Researcher: The target is the DUF4362 domain-containing protein from Chryseomicrobium.

Target sequence: MKKLSLFGMFLLILLAGCQFENIPDVIEHQGGNFENDEYFGAFIKNIEAGISDQVDYVRYGEEGEEIVTKLRFNGSEIHVGTYVGWRTIEKFTCLSAEQQGFEESISFLLKDCSGDITGHLELASYPLSSEEENQ

Starting nanobody: QVQLVESGGGLVQAGGSLRLSCAASGFTVRYAITWWYRQAPGKEREWVAAIVGSRGITWYADSVKGRFTISRDNAKNTVYLQMNSLKPEDTAVYYCNVEPLYGSGGSGSYWGQGTQVTVSA

Predicted structure:
């Protein structure tokens, strides 16, 4: 990526200027409302394209404890870690991910996992929004 | 349907031991955090121990550290609380709570109906 046309330089500068170092958070609030769940779909599109990507899935336990599952796609594999505070709860690696639509919900699936989780795993299930239902 | 059934409560003298069980059906404890909570009359519910089903990582409240041991048997889909050196202040209804790590959609967690533990002086 060192040799770019002048037009390509402007495009990369704009992309770099809009690039965030922050990892996107999908947040499941207590009560089941999701925030930023579109990042799950974006993550899957990047996996399908072979583009490295990452997303953090945050939810809360009964006592309000933060549970974070970190997804890290390196271009080949999805490395997954689940944490409560600074304690690592689980680590595993999956080969692919997909979303499965149902009448009133979407399931985010991790597939071909190995490590602390084996096989496939439903990571999250979230309701269709009213905007999504109208589409 | 998810069900949690606690058992093993009873009356015991101070210094005694009890073993509680939480048998789960309708989901697997392997991919969950299972908590033991207790609630004494007129007091707020408090957690006492927790275990991750897959790795067996545990937490204990300071009030029970060294006396209580949480464990699980994933093949039986059951979580246990071994309570040793029991004190009268351990008297409470003990509840298991199962908190799935994945696949949750707003339900959060599941509760059993509880089992009474009474520790006499």
């Amino acid at each position: 990526m060192k040799k770019l046309s002048l037009f390509g330089m402007f495009l990369l500068i704009l992309l770099a200027g809009c690039q965030f170092e922050n990892i996107p958070d999908v947040i499941e609030h207590q009560g089941g409302n999701f925030e930023n769940d579109e990042y799950f779909g974006a993550f899957i599109k990047n996996i399908e394209a072979g583009i490295s990507d990452q997303v953090d899935y945050v939810r809360y336990g009964e006592e309000g404890e933060e549970i974070v599952t970190k997804l890290r796609f390196n271009g080949s594999e999805i490395h997954v870690g689940t944490y409560v505070g600074w304690r690592t709860i689980e680590k595993f690696t999956c080969l692919s991910a997909e979303q499965q639509g149902f009448e009133e919900s979407i399931s985010f699936l991790l597939k071909d996992c190995s490590g602390d989780i084996t096989g496939h795993l439903e990571l999250a299930s979230y309701p269709l929004s009213s905007e999504e239902e109208n589409q | 349907q998810v069900q949690l059934v606690e058992s093993g409560g009873g009356l015991v003298q101070a210094g005694g031991s009890l073993r509680l069980s939480c048998a789960a059906s309708g989901f697997t404890v392997r991919y969950a955090i299972t908590w033991w909570y207790r609630q004494a009359p007129g007091k707020e519910r408090e957690w006492v121990a927790a275990i991750v089903g897959s790795r067996g990582i545990t937490w204990y409240a300071d009030s029970v550290k060294g006396r209580f041991t949480i464990s699980r048997d994933n093949a039986k889909n059951t979580v246990y609380l071994q309570m040793n050196s029991l004190k009268p202040e351990d008297t409470a209804v003990y509840y298991c709570n199962v908190e799935p790590l994945y696949g949750s959609g707003g339900s959060g967690s599941y509760w059993g109906q509880g089992t009474q533990v009474t520790v006499s002086a």

Every structure and binding effect discussed here is a computed prediction; none has been measured.

Researcher: Counting residues straight along each chain rather than by an antibody scheme, what happens with Y102N and S104L, both in CDR3?

Modeller: The pair is expected to reduce affinity strongly, so the starting design stays the baseline. There, the binder's Tyr102 hydrogen-bonds to the target's Thr82 and Glu90 and lies against Glu90, Leu121 and Leu123, while Ser104 hydrogen-bonds to the target's Glu28. The variant settles into no reliable modelled pose, so its new contacts can't be read. Asn102 is polar but lacks the aromatic ring, which may matter beside those leucines.

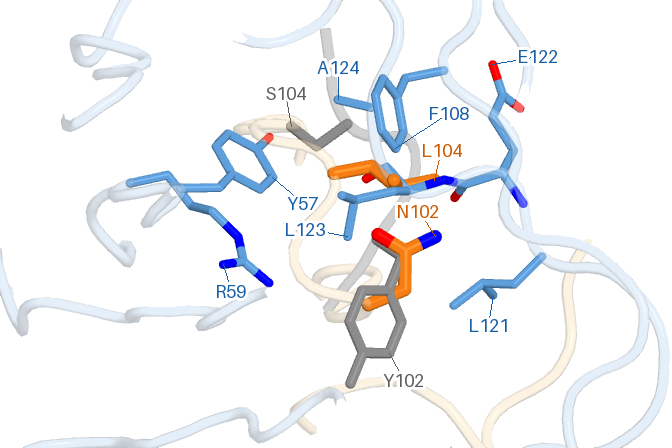
Y102N and S104L in orange, with the old side chains in gray, near the target's Leu121, Glu122 and Leu123 in blue, laid onto the earlier design's pose. In every panel, a dashed line is a polar contact in that particular model; only those that persist from model to model count as bonds in the text.

Researcher: And V52W in CDR2, together with S104V?

Modeller: This variant too is expected to reduce affinity by a wide margin, and the baseline is unchanged. Val52 rests on the target's Ile89, and Ser104 bonds to Glu28. Again the prediction offers no dependable pose. One possible reason is that valine, unlike serine, has no polar group to offer Glu28, but the much bulkier Trp52 changes at the same time, so the two effects can't be separated.

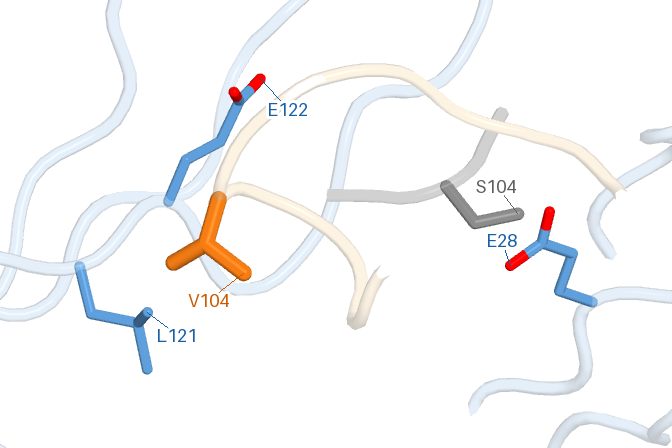
S104V near the target's Glu28, Leu121 and Glu122, laid onto the earlier design's pose.

Researcher: What about W59V at the end of CDR2, with L101D in CDR3?

Modeller: A large reduction in affinity is expected, and neither substitution is carried forward. In the baseline, Trp59 covers the target's Arg87 and Ile89, and the backbone of Leu101 hydrogen-bonds to Arg59. No trustworthy pose emerges for the variant. Val59 offers less surface than tryptophan, which could weaken that contact. Leu101's listed bond comes from its backbone, so the contacts alone don't show what its side chain contributes.

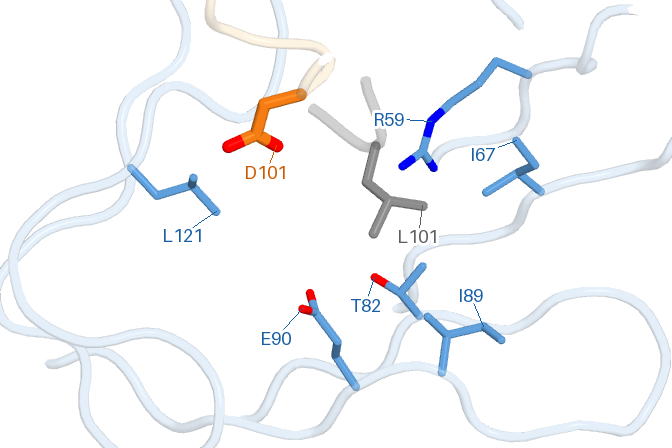
L101D near the target's Arg59, Ile67 and Glu90, laid onto the earlier design's pose.

Researcher: Next, I57G in CDR2 and G106L in CDR3.

Modeller: Affinity is expected to fall sharply, and the baseline stands. Ile57 lies against the target's Ile89; Gly106 only grazes Glu28, Gly31 and Gly32. The variant has no pose firm enough to interpret. Glycine has no side chain with which to cover Ile89, a plausible part of the loss, though Leu106 could be responsible as well.

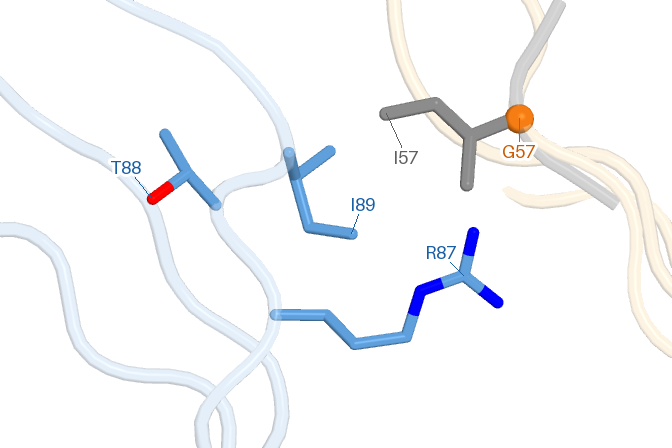
I57G near the target's Arg87, Thr88 and Ile89, laid onto the earlier design's pose.

Researcher: Does Y102S with G106T, both in CDR3, do any better?

Modeller: No, it is expected to reduce affinity strongly, and the baseline holds. Tyr102's bonds to the target's Thr82 and Glu90, and its contact with Leu121 and Leu123, are what is at stake; Gly106 has only glancing contacts. No reliable pose is predicted. Ser102 keeps a hydroxyl but loses the ring, so a hydroxyl alone may not be enough here.

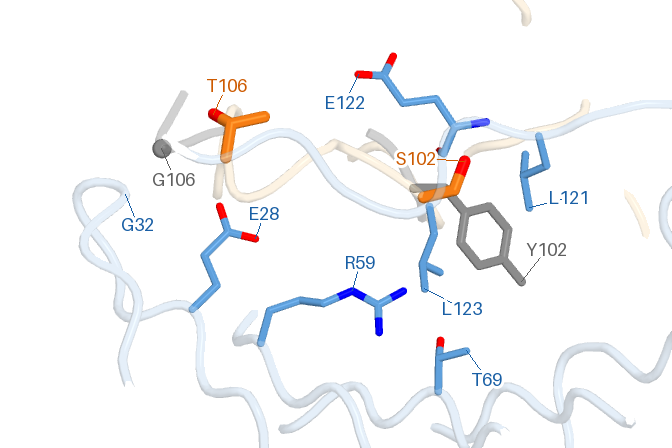
Y102S and G106T near the target's Glu28, Leu121 and Leu123, laid onto the earlier design's pose.

Researcher: Then consider L101A alongside Y102K, neighbours in CDR3.

Modeller: Another large expected reduction in affinity, so the starting design remains the baseline. As before, the model finds no convincing pose. Lys102 could in principle attract the target's Glu90, since their charges are opposite, but it can't replace an aromatic ring beside Leu121 and Leu123. Ala101 also trims a greasy side chain, so the loss can't be assigned to either position.

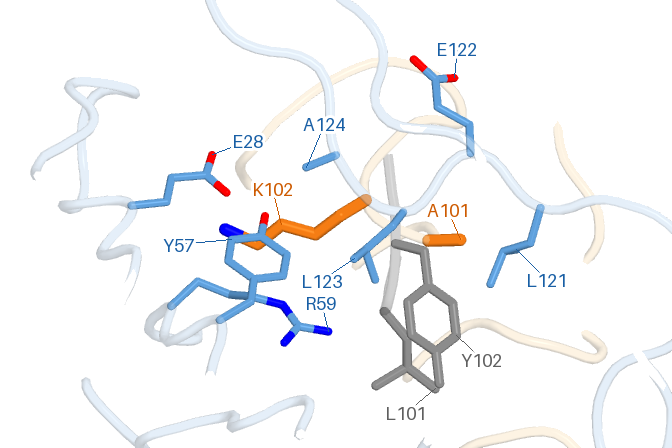
L101A and Y102K near the target's Arg59, Leu121 and Leu123, laid onto the earlier design's pose.

Researcher: How about Y31L in CDR1 with W59D in CDR2?

Modeller: This variant is expected to enhance affinity and becomes the new baseline, carrying Leu31 and Asp59. Leu31 still rests on the target's Ile117, as Tyr31 did, a natural match of two greasy side chains. Asp59 merely grazes Arg87, where Trp59 had covered Arg87 and Ile89. Elsewhere, the backbone of Ser54 gains a bond to Glu90, and Tyr102 now also touches Thr82 and Ile117. Which substitution helps is not resolved.

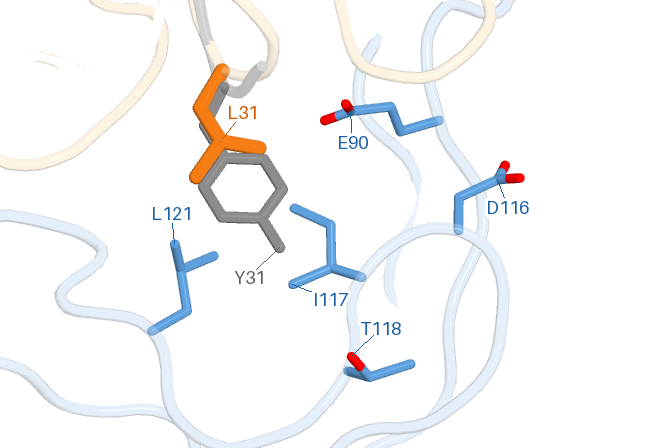
Y31L near the target's Glu90, Asp116 and Ile117.

Researcher: On that baseline, what do I57T and S107A do?

Modeller: Affinity is expected to stay roughly level, so the baseline is kept. Thr57 leans on the target's Arg87 instead of Ile89, trading one contact for another. Ser107 in CDR3 only brushes Gln30 and Gly31, and Ala107 makes no lasting contact, so there is little there to lose.

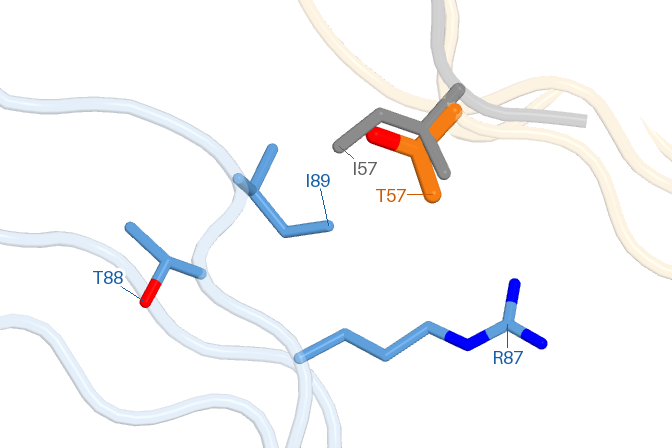
I57T near the target's Arg87, Thr88 and Ile89.

Researcher: And I57V paired with G105R in CDR3?

Modeller: The pair is expected to enhance affinity, and both substitutions join the baseline. Val57 touches the target's Arg87 as well as Ile89. Gly105 had only glancing contacts with Glu28, Gly32 and Ser125; Arg105 forms a salt bridge with Glu28, lies along Arg59 and hydrogen-bonds through its side chain to the backbone of Tyr60. Attraction between opposite charges at Glu28 probably helps, despite the nearby positive charge of Arg59 and the loss of a backbone bond from Gly106 to Glu28. Still, the two changes came together.

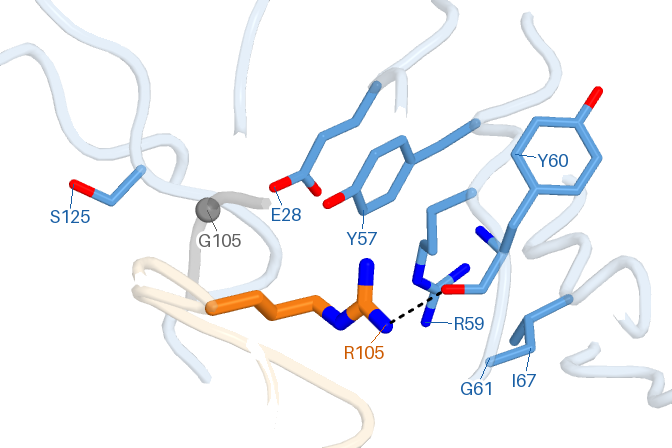
G105R near the target's Glu28, Arg59 and Tyr60.

Researcher: Now R30S in CDR1, with V57I returning isoleucine to CDR2.

Modeller: No real change in affinity is expected, and the baseline keeps Arg30 and Val57. Ile57 holds on to the target's Ile89 but gives up Arg87. Arg30 grazes Glu90 and Asp116, whereas Ser30 grazes only Glu90. Valine and isoleucine are both compact and greasy, which fits the small effect.

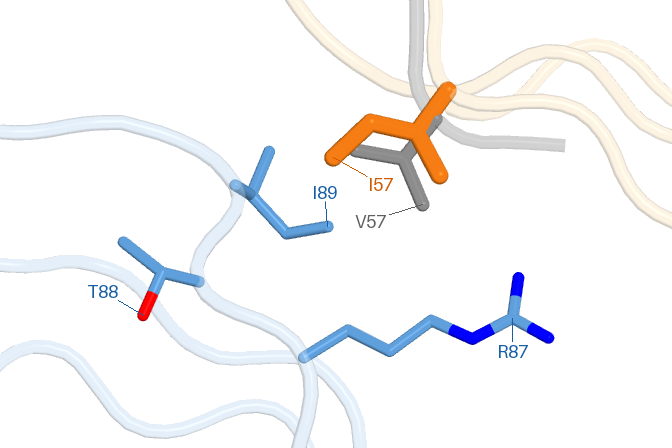
V57I near the target's Arg87, Thr88 and Ile89.

Researcher: What if CDR2 takes S54N and V57Y together?

Modeller: That variant is expected to reduce affinity, so neither is adopted. Asn54 keeps its backbone bond to the target's Glu90 and its side-chain bond to the backbone of Asp116, but loses the side-chain bond to Glu90. Tyr57 touches Ile89 and no longer Arg87, and Tyr102 loses Ile117. Tyrosine's extra size may suit position 57 poorly, though Asn54 could share the blame.

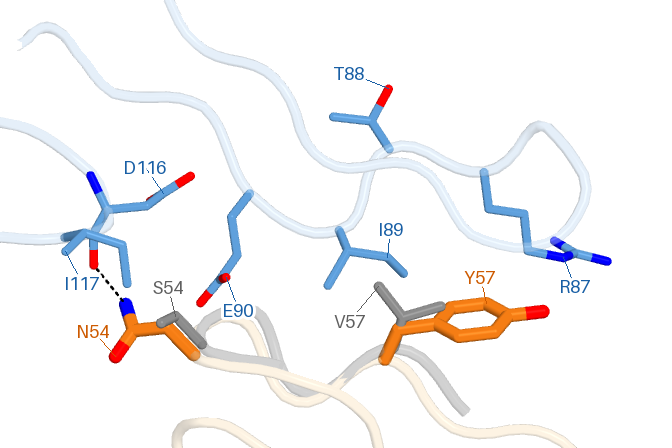
S54N and V57Y near the target's Ile89, Glu90 and Asp116.

Researcher: Try S54A with D59W, which restores the original tryptophan.

Modeller: Affinity is expected to improve, and the baseline now carries Ala54 and Trp59. Ala54 gives up the serine side chain's bonds to the target's Glu90 and to the backbone of Asp116, yet keeps its own backbone bond to Glu90 and sits against both residues. Trp59 spreads over Val84, Arg87 and Ile89, where Asp59 had no lasting contact. Arg55 also gains a backbone-to-backbone bond with Ile89. The large tryptophan surface may outweigh the lost serine bonds, but the pair doesn't prove it.

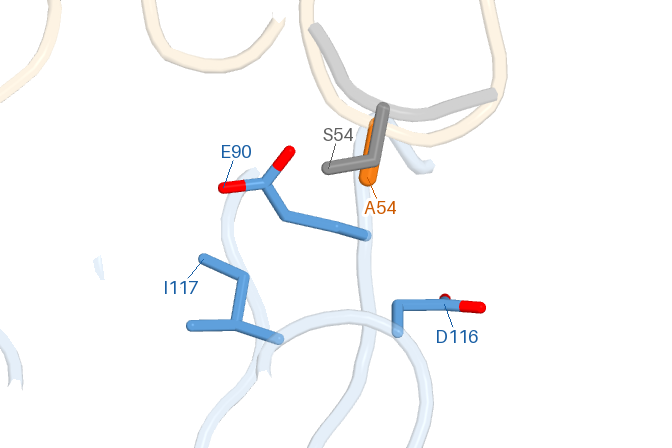
S54A near the target's Glu90, Asp116 and Ile117.

Researcher: L31F in CDR1 and G103N in CDR3?

Modeller: The expected result is reduced affinity, and the baseline stays put. Phe31 still meets the target's Ile117. Asn103 adds side-chain bonds to Glu122 and Ser125, but of Gly103's backbone-to-backbone bonds with Glu122, Leu123 and Ser125, only the one with Leu123 remains. Arg55 loses its backbone bond with Ile89, Leu101 its contact with Ile67, and Tyr102 its contact with Ile117. The new polar bonds apparently don't repay those losses.

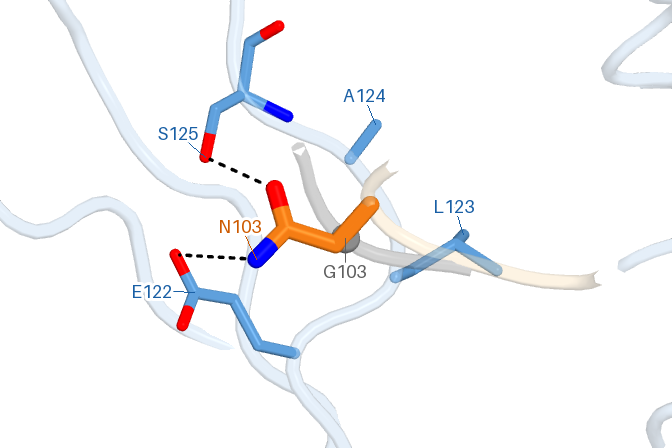
G103N near the target's Glu122, Leu123 and Ser125.

Researcher: L101W with S104F puts two large aromatics in CDR3. What then?

Modeller: A steep drop in affinity is expected, so the baseline is retained. Trp101 keeps the backbone bond to the target's Arg59 and touches Ile67, Thr82, Val84 and Ile89, more than Leu101 did. Phe104 rests on Ser125. Meanwhile Tyr102 loses Thr82, and the binder's Tyr37 and Trp47 both lose Glu63. The added bulk may displace these neighbours, which would explain why more contact at one position doesn't help overall.

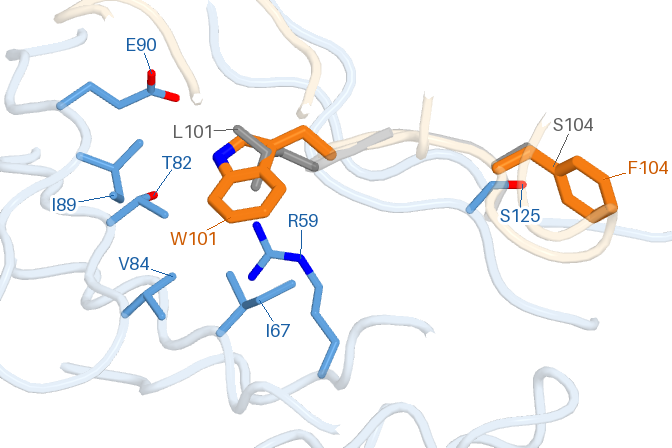
L101W and S104F near the target's Arg59, Ile67 and Ser125.

Researcher: Finally, G53V and A54Y, side by side in CDR2.

Modeller: The variant is expected to reduce affinity severely and is not adopted. Tyr54 only skims the target's Asp116, losing Ala54's backbone bond to Glu90, and Val53 has no stable contact. Arg30 loses its bond to the backbone of Asp116, Leu31 loses Ile117, and Trp35 loses Glu63. New polar contacts from Tyr37 to Glu65 and Arg45 to Glu63 don't make up for this. Extra bulk probably keeps the loop from sitting close.

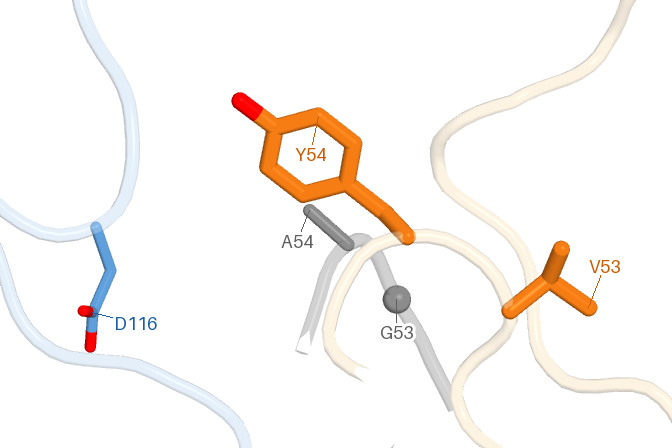
G53V and A54Y near the target's Asp116, with the old binder laid onto the new pose.

Researcher: Which design is best overall, then?

Modeller: The last baseline, which is the starting nanobody with Y31L, S54A, I57V and G105R; position 59 is tryptophan again. Its predicted affinity is far better than the start's.

Final design: QVQLVESGGGLVQAGGSLRLSCAASGFTVRLAITWWYRQAPGKEREWVAAIVGARGVTWYADSVKGRFTISRDNAKNTVYLQMNSLKPEDTAVYYCNVEPLYGSRGSGSYWGQGTQVTVSA

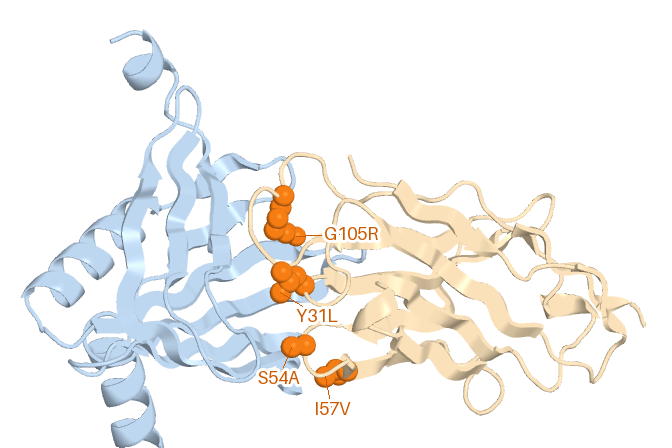
The whole final complex, with the target in pale blue, the binder in pale orange and the side chains that differ from the start as orange spheres.

Researcher: What does this target want from a binder?

Modeller: The predictions favor a CDR3 that keeps Tyr102, whose ring and polar group together serve Thr82, Glu90, Leu121 and Leu123; Asn, Ser and Lys all appear in strongly weakened pairs. They also favor Leu101, since Asp, Ala and Trp fare badly there, again only in pairs. Gly103 suits close backbone pairing with the target's strand, and Arg105 suits the acidic Glu28. Greasy replacements at Ser104, and Leu or Thr at Gly106, are best avoided, though none was tested alone.

In CDR2, position 57 wants a compact branched side chain: Val, Ile and Thr are all tolerated, while Gly and Tyr appear only in weakened pairs. Small Ala54 fits beside Glu90 and Asp116, and bulk at 53 and 54 together looks harmful. Trp59 offers broad contact, yet Asp59 also occurs in an improved variant, so tryptophan is favored rather than shown to be essential. Leu31 suits Ile117. Arg55, never varied, forms a salt bridge with Asp116 and is worth keeping.

The broader lesson is that a new contact helps only if its neighbours keep theirs.